Substitutions in a nanobody against a GYD domain-containing protein

The starting design is a nanobody that lies against the helices of its target, a GYD domain-containing protein, using all three CDR loops and part of its framework. The structures and binding outcomes described here come from a predictive model, with none measured experimentally.

Target sequence: MATYGVYGSHTTEACPLNHKENRMAVIESGPLFKQAAESAGVKVLAQYHSGLEHTFLWVLDAKDAQTIETLMIQTGVTKFNALRIVPVFTFEHVIEICKKMEEQS

Starting nanobody: EVQLVESGGGLVQPGGSLTLSCAASGFSISKYILAWYRQAPGKKRELVAFITTRLITFYMDSVKGRFTISRDNAKNSVYLQMNSLRAEDTAVYYCAAFDALKGEQSWGQGTLVTVSS

Co-folded model of the target and the binder:
């Protein structure tokens, strides 16, 4: 299990605020996404969106990035969003690594 | 009155097939997300599959490639085709309908599927 940042973006034309078909997809699939993720072994830690930037950031725990990609295709997120899936760490983890580096110097 | 009634459950051997049906009455399924859940003895209820009004489907990992959810709005029904059945598929299967706009949900009473030699 590792933590991933999933960075999504869409065009202004495809935005659910401006596109009825994509809006209905969000309304229908959005509430079920957490259950779908759980059934795929993915834990949803956070989901934040910027309507002005037309982007989102979801923070997920998953086995690997392929598991996340498969889930995003199956749930239809990729129908109108381009995604980057990036391994991430907590800042506390970064502090711990820095402390270990000082111990070894 | 809003009702969902499952049928098609029963005893089947490993590797066998079953088709579950769920008939809706008192409402039209055309505006609903339809799902199948299951609950094995001593386990919590889990999402098996769903199908949206736009025919987007989802399957839990363990049933991908073996199960197919479909809807027939004209017959007001949702189906679960279950192939290559395994002992771990033994559970009570529940049909559910979700109104995406209102957040309302309806559940059937369940149909038992037993996969055993």

Numbering is sequential along each chain. Binder I33, T52, T53 and A100 surround target E28, while binder F50 rests on target L32. Framework residues Y37 and L47 meet target Q35, and binder R54 pairs with target E21. The starting design is the first running best.

1. Binder I33, in CDR1, touches target E28 and L32. What does I33→V do? Prediction: The modelled interaction gets much stronger, and this mutant becomes the running best. V33 keeps the contact with target E28 but no longer reaches L32. A smaller branched side chain may let the loop settle more comfortably against the helix.

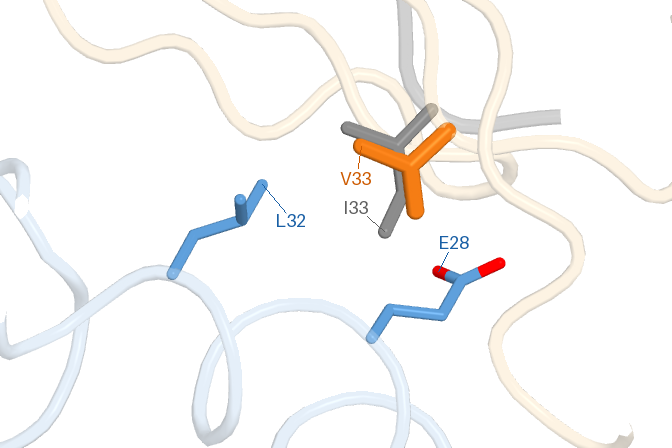
Binder I33→V, with the old side chain gray, the new one orange, and target E28 and L32 blue. Here and below, any dashes link polar atoms that lie close in one sampled model; the text follows the consensus of the predictions, so the two can differ.

2. Binder R54, in CDR2, forms a salt bridge with target E21. How does R54→Q fare? Prediction: Modelled binding is about the same, so the running best stands. Q54 still touches target E21 and hydrogen-bonds to its backbone, while binder F58 gains contact with target Q74. These contacts may offset the lost charge pair.

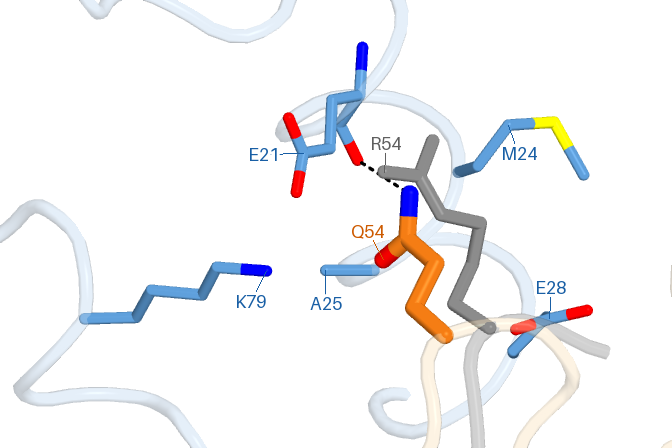
Binder R54→Q with target E21, M24, A25, E28 and K79.

3. Binder A100, in CDR3, sits against target I27 and E28. What follows from A100→L? Prediction: It is expected to impair binding and is dropped. L100 touches target E28 and P31 but leaves I27, suggesting that leucine cannot occupy the niche that suits alanine's methyl group.

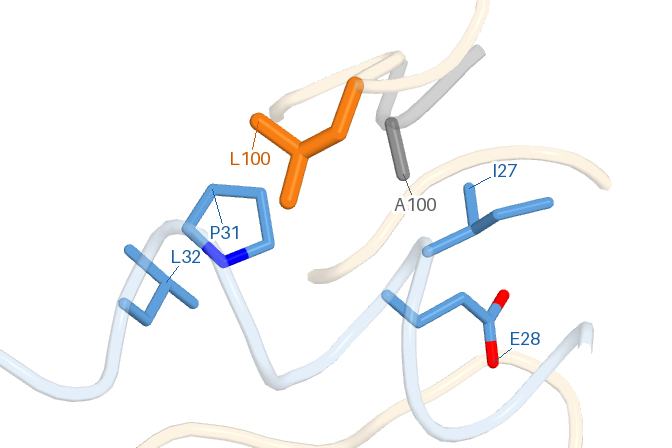
Binder A100→L with target I27, E28, P31 and L32.

4. In CDR2, binder R54 pairs with target E21, and binder F58 contacts target A36. What happens with R54→W plus F58→Y? Prediction: The modelled interaction gets weaker, and neither is kept. W54 lies against target E21 and M24 without a salt bridge, and Y58 reaches target A36, Q74 and T75. Tryptophan's bulk or tyrosine's hydroxyl could be responsible, but their effects cannot be separated.

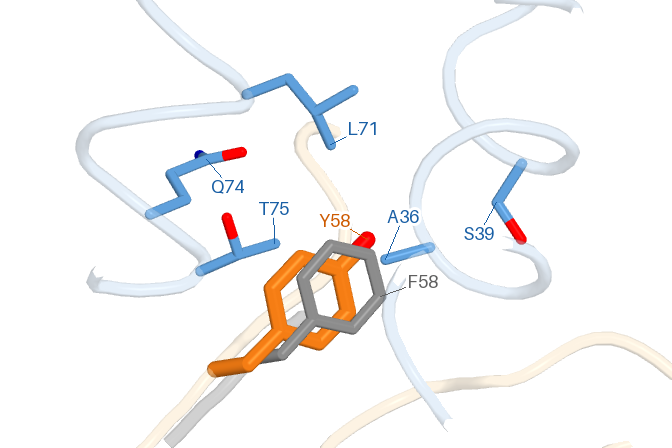
Binder F58→Y with target A36, S39, L71, Q74 and T75.

5. Binder T57, in CDR2, only grazes target Q74. What is the effect of T57→Y? Prediction: It is computed to improve binding and joins the running best. Y57 is just as peripheral, but its neighbours I56 and F58 gain contacts with target T75 and Q74, respectively. The benefit may therefore be indirect, arising from how the loop sits.

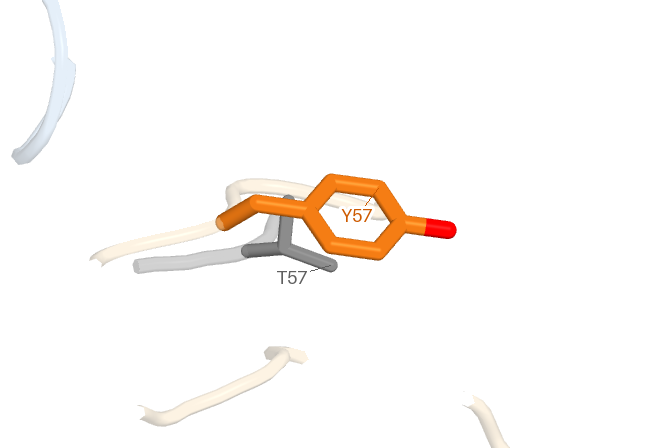
Binder T57→Y, with no target residue near enough to be drawn.

6. Binder T52, in CDR2, contacts target E28, and binder R54 now rests on target M24. How does T52→V with R54→S compare? Prediction: The modelled interaction gets much weaker, and the pair is discarded. V52 touches target E28 and S29, while S54 only skims the target. Valine resembles threonine in shape, so the missing hydroxyl may matter, though the shortened side chain at 54 could also contribute.

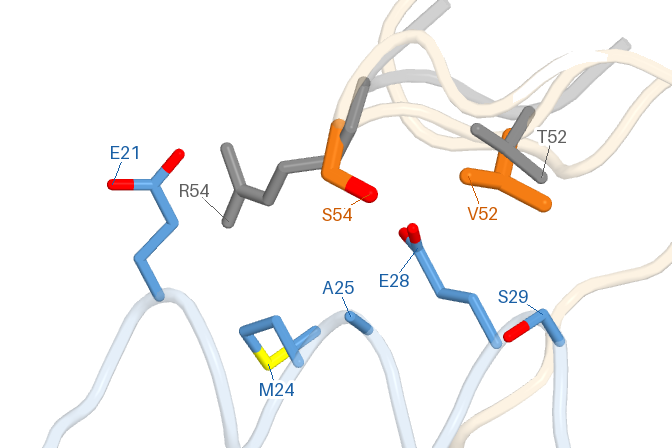
Binder T52→V and R54→S with target E21, M24, A25, E28 and S29.

7. Binder R54 touches target M24, while binder Q105, in CDR3, has no consistent partner. What do R54→Q and Q105→M do together? Prediction: They are expected to improve binding, and both enter the running best. Q54 brushes target E21 and E28, and M105 brushes target L32. The neutral result of R54→Q in an earlier background hints at a role for methionine, but these faint contacts do not explain the gain.

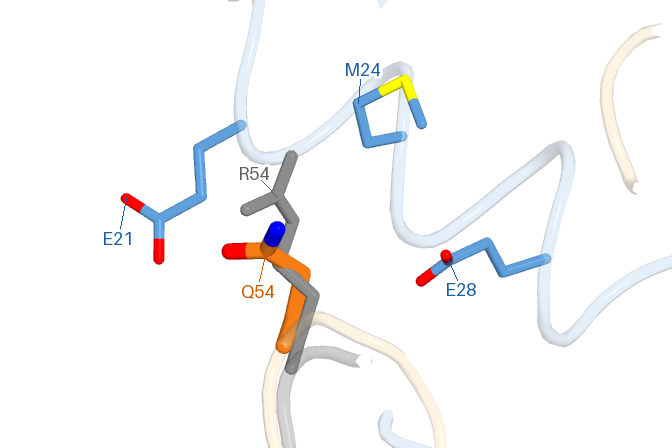
Binder R54→Q with target E21, M24 and E28.

8. Binder T52 lies against target E28. What comes of T52→Y? Prediction: It is computed to impair binding severely and is not kept. The mutant cannot be placed reliably on the target, so its contacts are unknown. An aromatic ring may simply be too large this close to the helix.

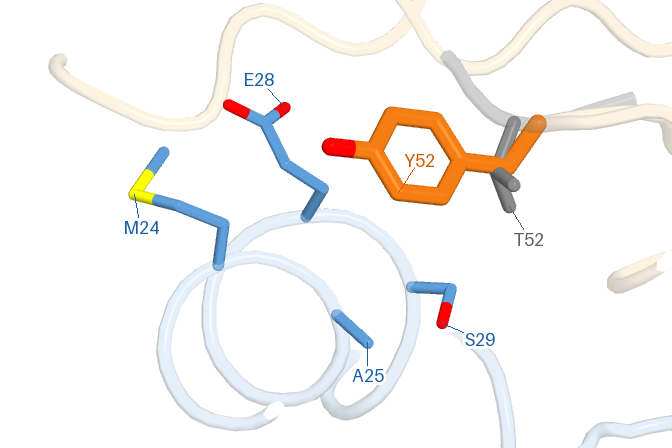
Binder T52→Y with target M24, A25, E28 and S29.

9. In CDR2, binder I56 covers target T75, G76 and K79, and binder F58 meets target A36, S39 and Q74. What about I56→S with F58→I? Prediction: The modelled interaction gets far weaker, leaving the running best unchanged. S56 makes only glancing contacts, I58 touches target A36, L71, Q74 and T75, and binder Y59 loses its backbone hydrogen bond to target Q74. Reduced hydrophobic surface at either position may loosen the loop.

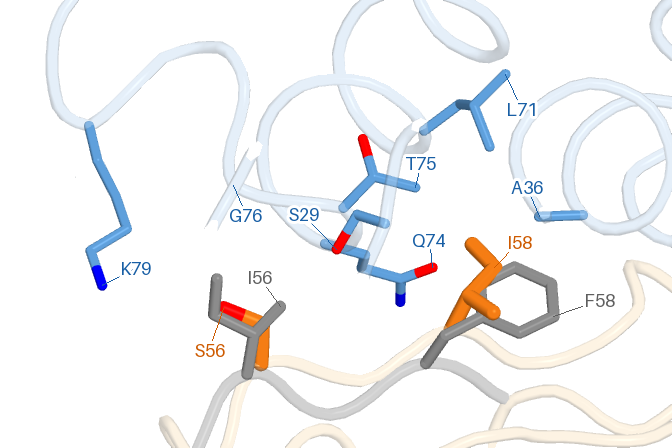
Binder I56→S and F58→I with target A36, L71, Q74, T75, G76 and K79.

10. Binder T52 offers target E28 a small polar side chain. How does T52→N fare? Prediction: It is expected to impair binding greatly and is set aside. N52 still contacts target E28 and hydrogen-bonds to target S29. Binder Q54 and F58 also gain contacts, but binder Y59 loses its bond to target Q74. Accommodating asparagine may shift CDR2 at a cost the new contacts cannot repay.

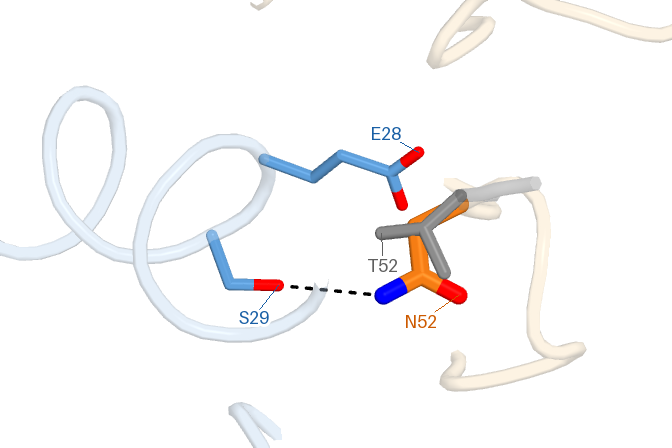
Binder T52→N with target E28 and S29.

11. Binder Y59, in CDR2, hydrogen-bonds through its backbone to target Q74. What does Y59→Q do? Prediction: The modelled interaction gets weaker, so tyrosine stays. Q59 scarcely reaches target Q74, and a salt bridge from binder K44 to target E38 disappears, although binder Q54 gains a bond to target E21's backbone. The ring may help position this stretch of the nanobody.

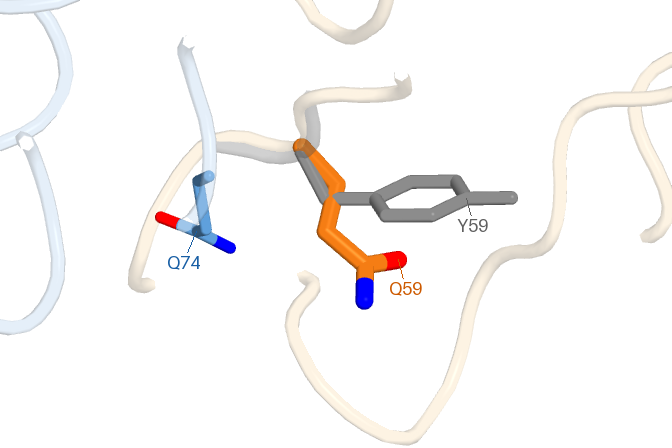
Binder Y59→Q with target Q74.

12. Binder F50, in CDR2, rests on target L32, and binder F98, in CDR3, on target P31. What follows from F50→V plus F98→Y? Prediction: The pair is computed to impair binding sharply and is dropped. Neither new residue holds a lasting contact. Despite some gains elsewhere, binder Y37 loses target Q35 and binder K44 loses target E38, suggesting that the framework shifts away from the helix.

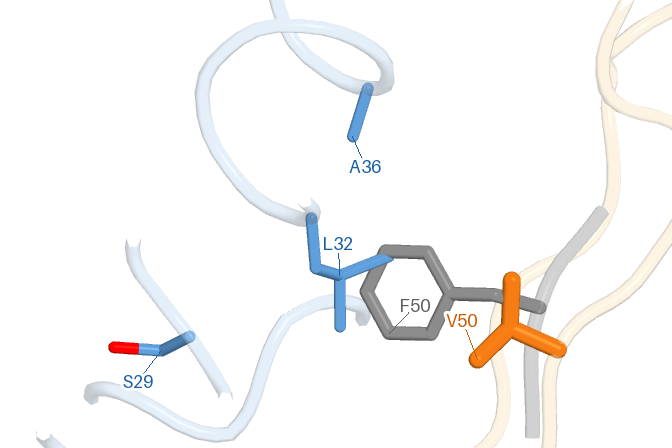
Binder F50→V with target S29, L32 and A36.

13. Binder F50 touches target L32, and binder F58 touches target A36, S39 and Q74. What happens with F50→L and F58→V? Prediction: The modelled interaction gets much weaker, and both phenylalanines stay. L50 still meets target L32, and V58 meets target A36, Q74 and T75, but binder T52, I56 and Y59 each lose a contact. Binder V33 and F98 now reach target L32, perhaps because the interface rearranges around the smaller side chains.

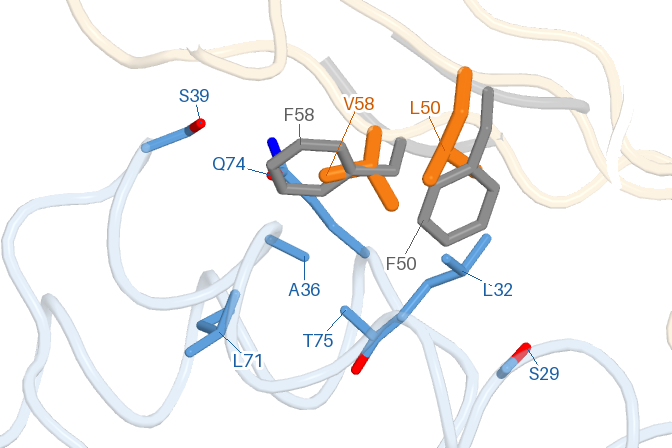
Binder F50→L and F58→V with target L32, A36, S39, Q74 and T75.

14. Binder T53, in CDR2, hydrogen-bonds to target E28 through both backbone and side chain. What is the effect of T53→F? Prediction: It is expected to impair binding severely and is discarded. F53 hardly meets target E28, although binder T52 now bonds to that glutamate. Phenylalanine has no hydroxyl to offer the carboxylate, which probably accounts for part of the loss.

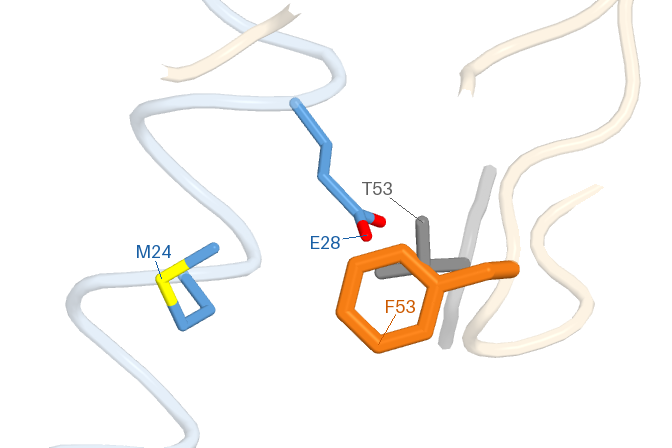
Binder T53→F with target M24 and E28.

15. Binder F50 covers target L32, while binder F58 spans target A36, S39 and Q74. How does F50→Q with F58→I compare? Prediction: The modelled interaction gets far weaker, and the running best stands. No dependable bound arrangement emerges, so contacts cannot explain the result. Removing both rings and placing an amide beside a leucine plausibly spoils the hydrophobic fit.

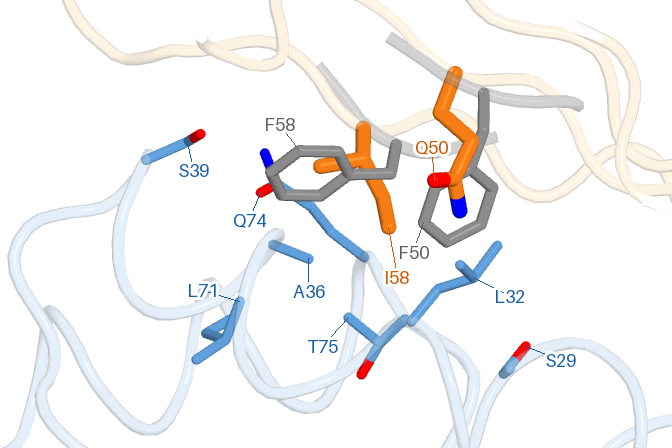
Binder F50→Q and F58→I with target L32, A36, S39 and Q74.

16. Binder Y59 links to target Q74 through its backbone. What comes of Y59→E? Prediction: It is computed to impair binding greatly and is not kept. The backbone bond survives, and binder Q54 and F58 gain contacts, so the contacts do not account for the loss. Losing the ring may hurt, as with glutamine, and the negative charge may add to the cost.

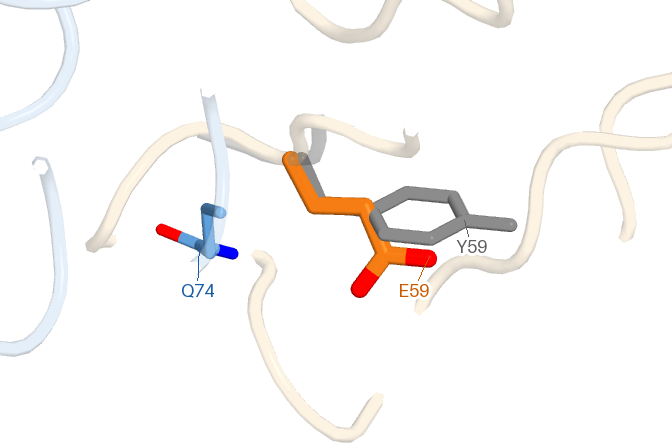
Binder Y59→E with target Q74.

17. Binder T53 holds target E28 with its hydroxyl and backbone. What does T53→Y do? Prediction: The modelled interaction gets much weaker, so threonine stays. Y53 keeps the backbone bond and contact with target E28 but loses the side-chain bond, while binder T52 again gains one. Tyrosine's hydroxyl probably sits too far out to replace threonine's.

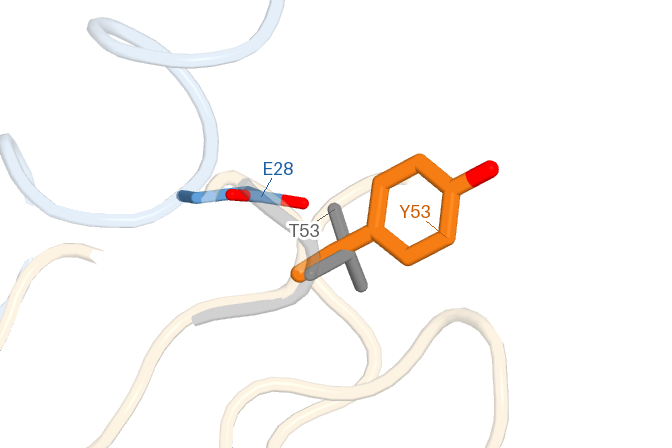
Binder T53→Y with target E28.

The overall best is mutant 7, which carries I33→V, R54→Q, T57→Y and Q105→M. Its predicted binding is far stronger than that of the starting design, and its interface is modelled with moderate confidence.

Final nanobody: EVQLVESGGGLVQPGGSLTLSCAASGFSISKYVLAWYRQAPGKKRELVAFITTQLIYFYMDSVKGRFTISRDNAKNSVYLQMNSLRAEDTAVYYCAAFDALKGEMSWGQGTLVTVSS

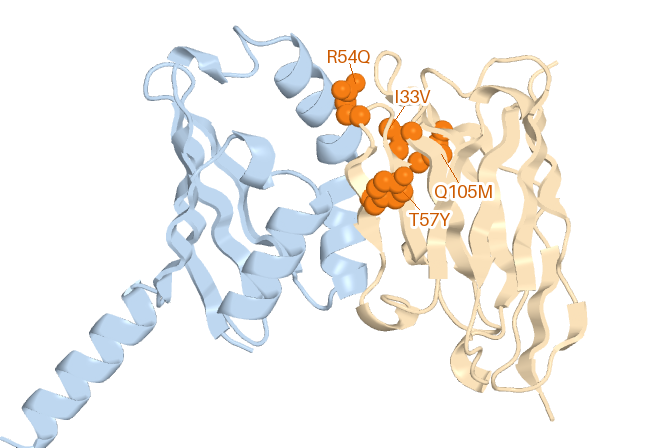
The final complex, with the target pale blue, the binder pale orange, and side chains that differ from the start as orange spheres.

For this target, the predictions favor compact side chains around target E28: valine at binder position 33, alanine at 100, and threonines at 52 and 53, the latter hydrogen-bonding to the carboxylate. Larger hydrophobic groups appear to suit the neighbouring surface, with binder F50 on target L32, binder F98 on target P31, and binder I56 and F58 across target A36, Q74 and T75, although these positions are changed only in pairs. The framework adds polar links from binder Y37 to target Q35 and from binder K44 to target E38.

At the binder's periphery, the predictions favor tyrosines at 57 and 59, and Q54 together with M105, with no need for a salt bridge at 54. They argue against bulk at 52, 53 or 100, asparagine at 52, glutamine or glutamate at 59, and replacing both rings at 50 and 58, even when a substitution brings new contacts.